The target was a PIN domain-containing protein from Chloroflexota. Its site combined a helical stretch, a short loop and a largely hydrophobic patch bordered by charged side chains.

Target sequence: MLRAFFDSSVLFSAAYSKTGHAHDLVRISAQGDLIIVVSNFVVGEARHNLSDLKVQKLTDLDQILSKASIEIVHVAKEEIIDAAHLIVLKDAPILAAAKAAKVDMLVSLDKKHILGRPELADYIGAAILSPKEAIEHIRGYDKL

Starting 72-residue minibinder: MDKEKKKKVLDYLVVVVAFYYYGQDNEEEFLESIREVKKELSKEEFEEIIKEVEKNENLKRFAKYVKKVMNE

In silico complex, binder last:
Amino acid sequence: MLRAFFDSSVLFSAAYSKTGHAHDLVRISAQGDLIIVVSNFVVGEARHNLSDLKVQKLTDLDQILSKASIEIVHVAKEEIIDAAHLIVLKDAPILAAAKAAKVDMLVSLDKKHILGRPELADYIGAAILSPKEAIEHIRGYDKL
Amino acid sequence: MDKEKKKKVLDYLVVVVAFYYYGQDNEEEFLESIREVKKELSKEEFEEIIKEVEKNENLKRFAKYVKKVMNE
């Protein structure tokens, strides 16, 4: 089963809107066709950002975490510092966690700092994809 | 203190703060992580780090904890 690491923006987007590609990945995971991998940092950041907006969106996040196939990865402080050689420190926990979890893909909406940097894929040993690209990868032409 | 050493210490403190802020470390564990940083620095170096913590947008709200460790 494919394993996809969600950055906090993707998890936020999936909780915020039921009509986007990020939420479509949650539906695929709830069907048992994808494991969503997150760290406590990703969940914590998404909760903080949603609580600043609307309390009902926190309930939507909790439903995602209970219904989808979720794996939580722990990352050491040293692994985060190592990743910070390649990316700004605030984003380093995402790379460190994706690498430590040995995921098939990292899913992100950050076109500037993550999607636009192919050397990061080499570092984590996995594809770095938008939610739309992740859906296309999972469904793949060859799966027919 | 050396520019590279200062950057490494501040980067580590950002991670230490994140672990506390997102609840992976409790306050005692957080303070102990700061004490470990103090052990690796001279008094003058640690005082310089506190000044940098007070300027850093990611660290300044936690400056009280770093100062608490200095005054132990």
């Amino acid at each position: 089963m494919l394993r996809a690491f969600f950055d906090s923006s993707v998890l936020f987007s999936a909780a915020y809107s039921k009509t986007g590609h990020a939420h479509d990945l949650v539906r695929i995971s709830a069907q048992g066709d994808l494991i969503i991998v997150v760290s406590n940092f990703v969940v914590g950041e998404a909760r903080h950002n949603l609580s600043d907006l609307k309390v009902q969106k926190l309930t939507d996040l909790d439903q995602i975490l209970s219904k989808a196939s979720i794996e939580i990865v722990h990352v050491a402080k040293e692994e985060i510092i190592d990743a910070a050689h390649l990316i700004v420190l605030k984003d380093a926990p995402i790379l460190a966690a994706a690498k430590a979890a040995k995921v098939d893909m990292l899913v992100s909406l950050d076109k500037k700092h993550i999607l636009g940097r192919p050397e990061l894929a080499d570092y984590i040993g996995a594809a770095i994809l938008s939610p739309k690209e992740a859906i296309e990868h999972i469904r793949g032409y060859d799966k027919l | 203190m050396d520019k590279e050493k200062k950057k490494k210490v501040l980067d580590y403190l950002v991670v230490v703060v994140a672990f506390y802020y997102y609840g992976q470390d409790n306050e005692e564990e957080f303070l102990e992580s700061i004490r470990e940083v103090k052990k690796e620095l001279s008094k003058e170096e640690f005082e310089e780090i506190i000044k940098e913590v007070e300027k850093n947008e990611n660290l300044k709200r936690f400056a009280k904890y770093v100062k608490k460790v200095m005054n132990e």

The binder's first helix and the following loop lay across target residues including Phe41, Lys77, Ile80 and Leu89. All structures and outcomes here were computed, and none was tested experimentally.

## Design 1: Tyr12→Trp and Ser42→Gly

Binder Tyr12, in the first helix, packed against target Lys77, while Ser42, in a loop, had no lasting target contact. The variant was predicted to be better able to bind and became the baseline. Trp12 kept Lys77 and also reached Glu78 and Ile81, whereas Gly42 stayed off the target. The broader indole ring was the likelier cause, though this pair alone could not establish that.

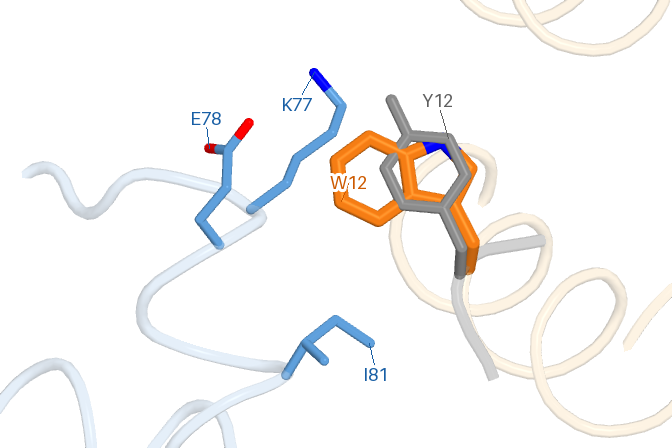
Tyr12→Trp beside target Lys77, Glu78 and Ile81, with the old side chain gray, the new one orange and target residues blue. These views use one predicted model apiece and draw its polar contacts as dashes; the discussion ignores those that don't recur across predictions.

## Design 2: Glu57→Lys

Binder Glu57 sat in a loop clear of the target. Predicted binding after the substitution was on par with the baseline, so Glu57 stayed. Lys57 made no steady contact either, which probably explained why reversing the charge mattered little.

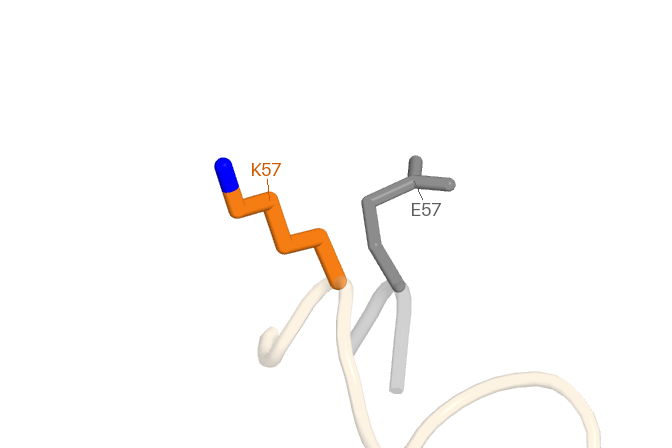
Glu57→Lys, with no target residue near enough to draw.

## Design 3: Trp12→Tyr

Binder Trp12 rested on target Lys77, Glu78 and Ile81. With tyrosine restored, the modelled interface bound worse, and Trp12 was kept. Tyr12 touched only Lys77. Because Gly42 remained, this isolated the benefit of tryptophan, which probably came from covering more of the target helix.

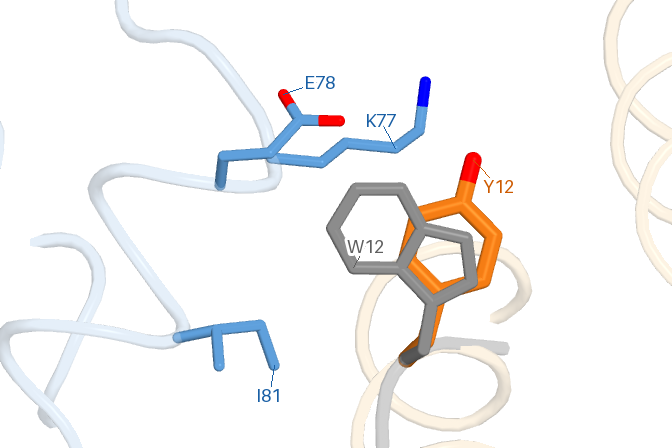
Trp12→Tyr beside target Lys77, Glu78 and Ile81.

## Design 4: Asp11→Glu and Phe19→Tyr

In the binder's first helix, Asp11 touched target Leu89, and Phe19 nestled among Phe41, Ala76, Lys77 and Ile80. With both substitutions in place, predicted binding fell sharply, and neither was adopted. The binder could no longer be placed reliably. Burying a hydroxyl at position 19 may have been costly, but the longer acid at 11 could also have contributed.

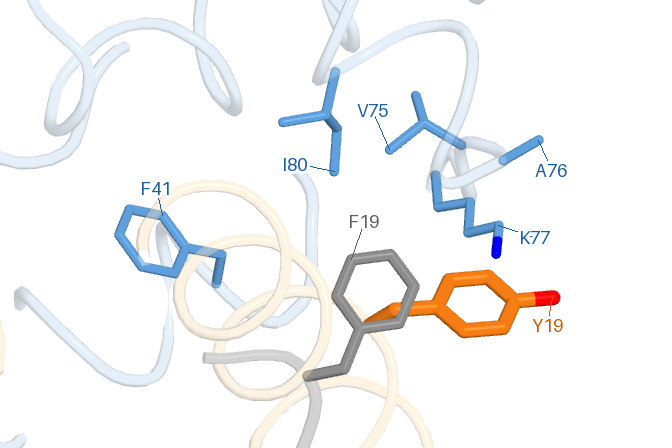
Phe19→Tyr among target Phe41, Val75, Ala76, Lys77 and Ile80.

## Design 5: Val15→His and Ala18→Leu

Binder Val15 lay against target Lys77, Ile80 and Ile81, and Ala18, a helical turn along, touched Phe41. This variant was predicted to be much less able to bind and was dropped. It had no dependable bound structure. A polar histidine ring plausibly fitted badly against the isoleucines, although the substitutions' effects could not be separated here.

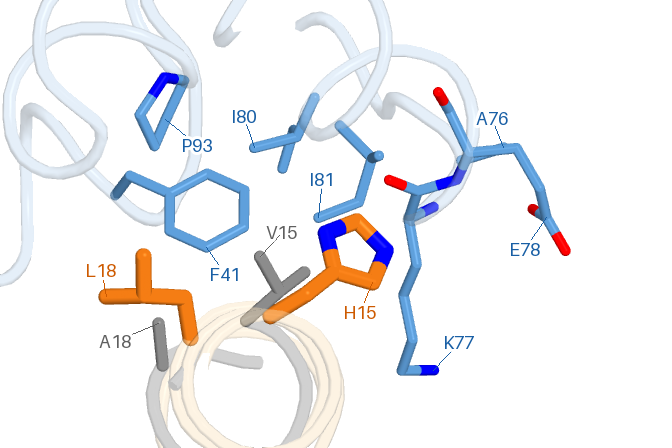
Val15→His and Ala18→Leu laid onto the earlier pose, near target Phe41, Lys77, Ile80, Ile81 and Pro93.

## Design 6: Tyr22→Arg

Binder Tyr22, at the end of the first helix, covered target Phe41, Gly44 and Glu45. Computed binding was far worse than the baseline's, so tyrosine stayed. The variant's position on the target was uncertain. Arginine might in principle have paired with Glu45, but the surface exposed by Gly44 apparently suited a flat aromatic ring better.

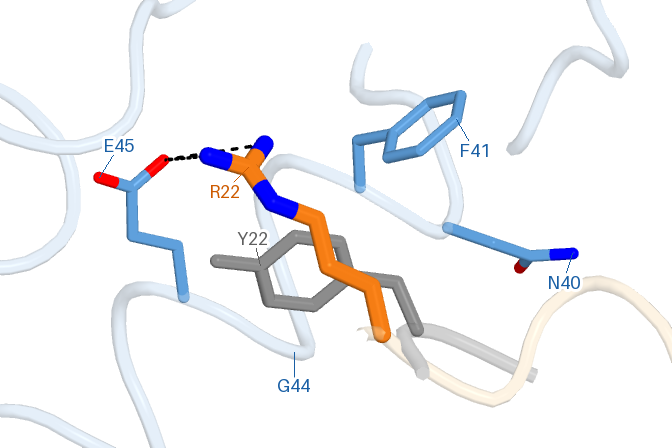
Tyr22→Arg beside target Asn40, Phe41, Gly44 and Glu45.

## Design 7: Ala18→Leu

Binder Ala18 reached only target Phe41. With leucine there, the modelled interface bound far better, and this became the baseline. Leu18 touched Pro93 as well as Phe41, probably filling hydrophobic space that alanine had left empty. The gain came despite the loss of a hydrogen bond from binder Tyr21 to target His48. It also pointed to His15 as the problem in design 5.

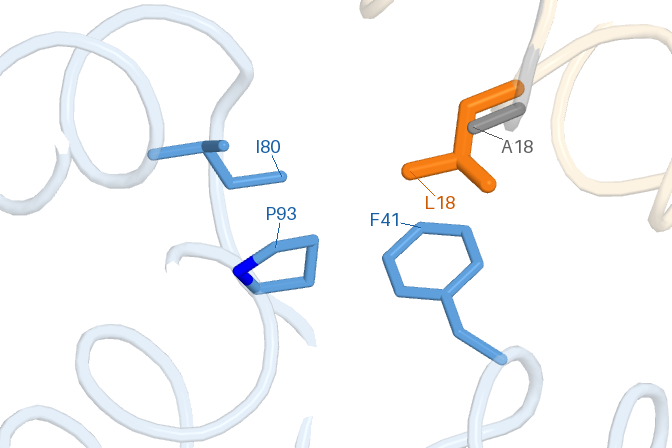
Ala18→Leu beside target Phe41, Ile80 and Pro93.

## Design 8: Leu18→Phe

Binder Leu18 sat against target Phe41 and Pro93. With phenylalanine in place, predicted binding fell, and leucine was retained. Phe18 kept those partners and added Leu89 and Lys90, but binder Gln24 lost its contact with Phe41. The ring may have been too bulky, disturbing the fit nearby even as it touched more of the target.

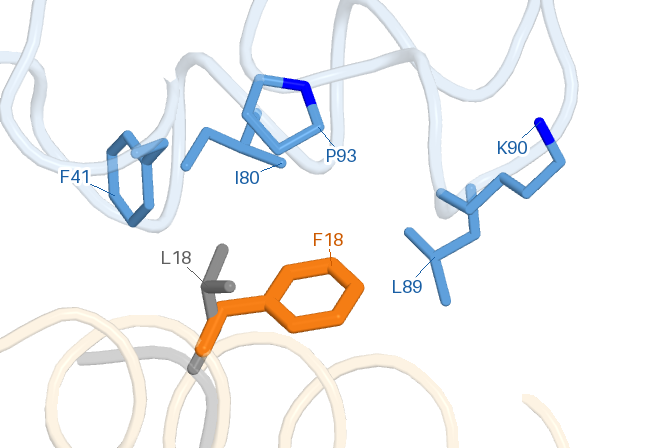
Leu18→Phe among target Phe41, Ile80, Leu89, Lys90 and Pro93.

## Design 9: Phe19→Tyr and Gln24→Phe

Binder Phe19 contacted target Phe41, Ala76, Lys77 and Ile80, while Gln24, in the loop after the first helix, leaned on Phe41. The variant was expected to be far less able to bind and was set aside. No convincing complex emerged. Tyr19 was shared with design 4, which cast suspicion on its hydroxyl, though Phe24 could also have been responsible.

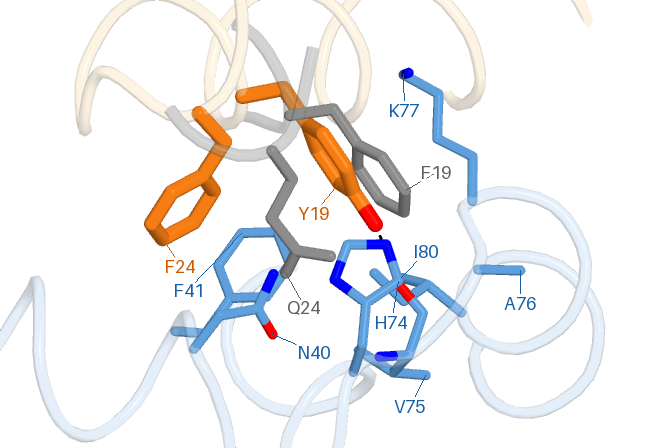
Phe19→Tyr and Gln24→Phe near target Asn40, Phe41, His74, Lys77 and Ile80.

## Design 10: Asp11→Glu and Phe19→Trp

Binder Asp11 met target Leu89, and Phe19 occupied the space lined by Phe41, Ala76, Lys77 and Ile80. Predicted binding was much worse than the baseline's, and both substitutions were discarded. The binder's placement was unreliable. Tryptophan may have overfilled that space, but Glu11, also present in design 4, remained a possible cause.

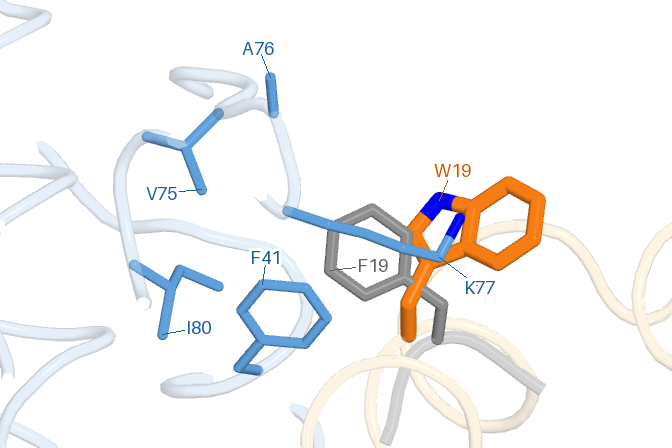
Phe19→Trp laid onto the earlier pose, among target Phe41, Val75, Ala76, Lys77 and Ile80.

## Design 11: Leu18→Thr

Binder Leu18 bridged target Phe41 and Pro93. The modelled interface of the threonine variant bound far worse, so Leu18 stayed. Thr18 kept Phe41 but fell short of Pro93, as alanine had. Its short, partly polar side chain probably left the hydrophobic space underfilled, and threonine is also less suited to a helix.

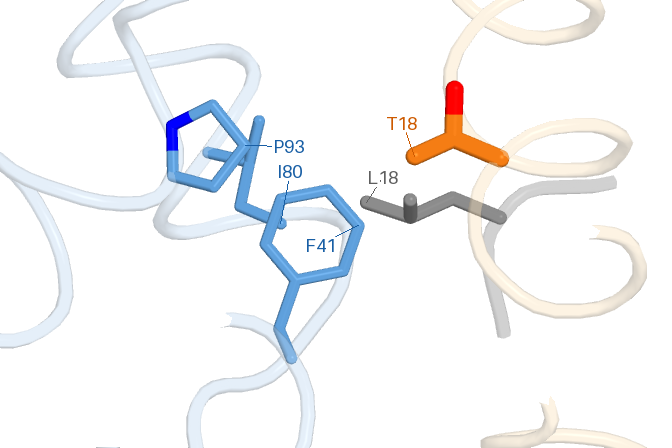
Leu18→Thr beside target Phe41, Ile80 and Pro93.

## Design 12: Glu32→Asn

Binder Glu32, in the second helix, had no persistent target contact. With asparagine in place, predicted binding stayed about level, and the baseline was unchanged. Asn32 also remained outside the interface, where losing a charge seemed to matter little.

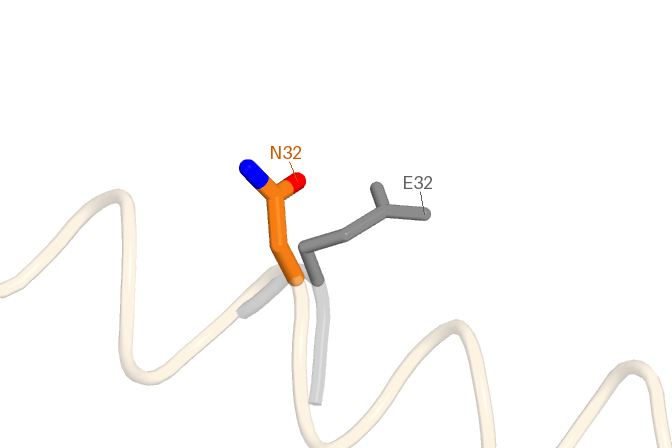
Glu32→Asn, with no target residue near enough to draw.

## Design 13: Gln24→Glu

The binder's loop residue Gln24 rested against target Phe41. The glutamate variant was predicted to be better able to bind and became the baseline. Glu24 packed against Asn40 and Phe41 and formed hydrogen bonds to Asn40 and His74. A carboxylate is a strong hydrogen-bond acceptor, and it probably anchored the loop without any added bulk.

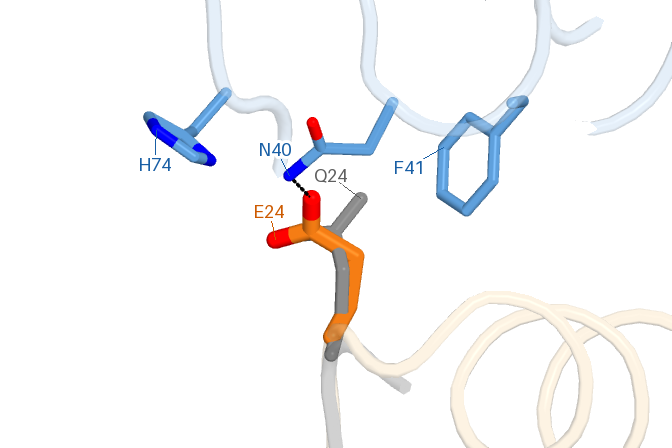
Gln24→Glu beside target Asn40, Phe41 and His74.

## Design 14: Phe19→Gln

Binder Phe19 lay against target Phe41, Lys77 and Ile80. Computed binding after the substitution was far below the baseline's, and Phe19 was kept. No trustworthy bound arrangement was found. This single substitution showed that position 19 was sensitive in its own right, probably because a polar amide could not replace the ring's hydrophobic packing.

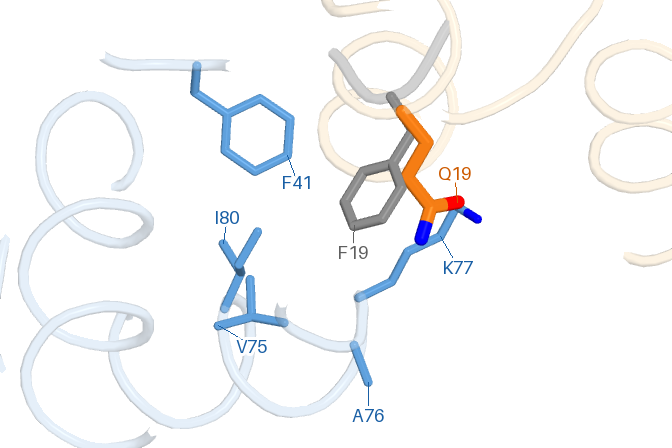
Phe19→Gln laid onto the earlier pose, among target Phe41, Val75, Ala76, Lys77 and Ile80.

## Design 15: Trp12→Lys

Binder Trp12 spanned target Lys77, Glu78 and Ile81. For the lysine variant, the modelled interface bound worse, so tryptophan remained. Lys12 only grazed Ile81 and formed no salt bridge with Glu78. Like tyrosine, it covered less of the target helix, suggesting that this position rewarded a broad surface.

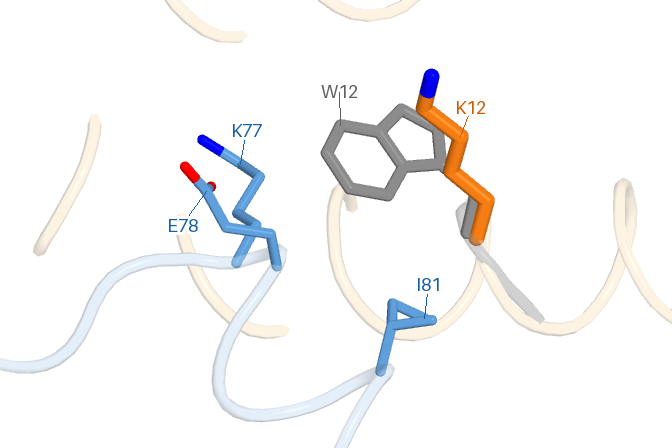
Trp12→Lys beside target Lys77, Glu78 and Ile81.

## Design 16: Glu24→His and Asp25→Glu

Binder Glu24 hydrogen-bonded to target Asn40 and His74 and touched Phe41, while its loop neighbor Asp25 formed a salt bridge with Lys77. With both substitutions in place, predicted binding fell steeply, and neither was kept. Glu25 preserved the salt bridge, but His24 merely packed against Asn40, and binder Leu18 lost target Pro93. The missing hydrogen bonds were a plausible cause, though the longer Glu25 might also have shifted the binder.

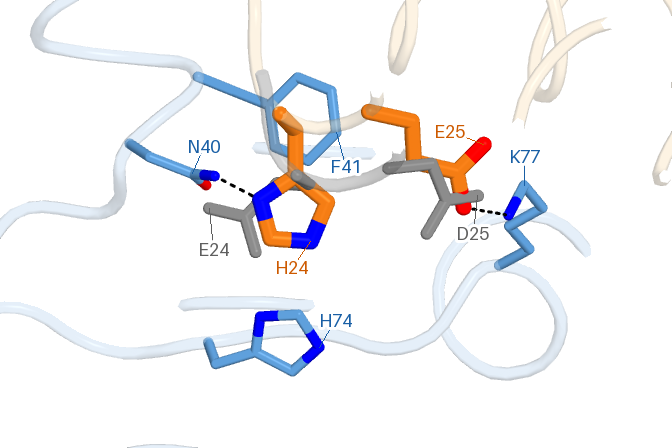
Glu24→His and Asp25→Glu beside target Asn40, Phe41, His74 and Lys77.

## The final design

Design 13 was the best overall, carrying Tyr12→Trp, Ala18→Leu, Gln24→Glu and Ser42→Gly. It was predicted to bind far better than the starting binder, with a confidently modelled interface.

Final sequence: MDKEKKKKVLDWLVVVVLFYYYGEDNEEEFLESIREVKKELGKEEFEEIIKEVEKNENLKRFAKYVKKVMNE

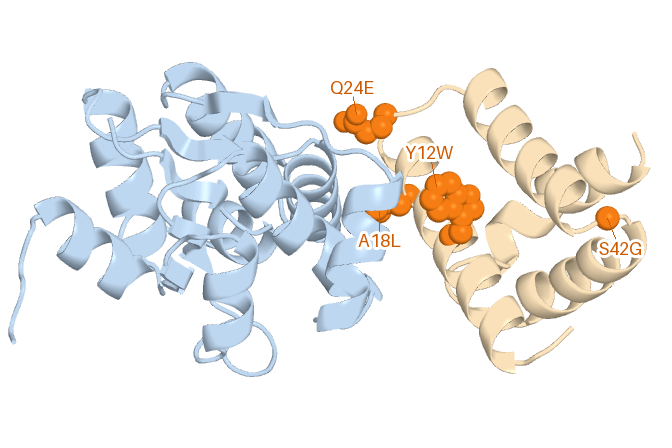
The final complex, with the target pale blue, the binder pale orange and side chains differing from the start as orange spheres.

## What the target wanted

The predictions favored a hydrophobic face on the binder's first helix. This meant broad Trp12 over target Lys77, Glu78 and Ile81, compact Val15 against Ile80 and Ile81, and medium-sized Leu18 reaching Phe41 and Pro93. Aromatic Phe19 packed against Phe41, Lys77 and Ile80, and Tyr22 lay over Gly44. In the following loop, the favored side chains were acidic: Glu24 for hydrogen bonds to target Asn40 and His74, and Asp25 for the salt bridge to Lys77, although Asp25 was never varied alone.

The predictions disfavored smaller side chains at binder position 12, alanine, threonine or phenylalanine at 18, glutamine at 19 and arginine at 22. Glu11, His15, Tyr19, Trp19, Phe24, His24 and Glu25 fared poorly only in pairs, so the case against each was less certain. Substitutions away from the interface, at 32 and 57, made little predicted difference.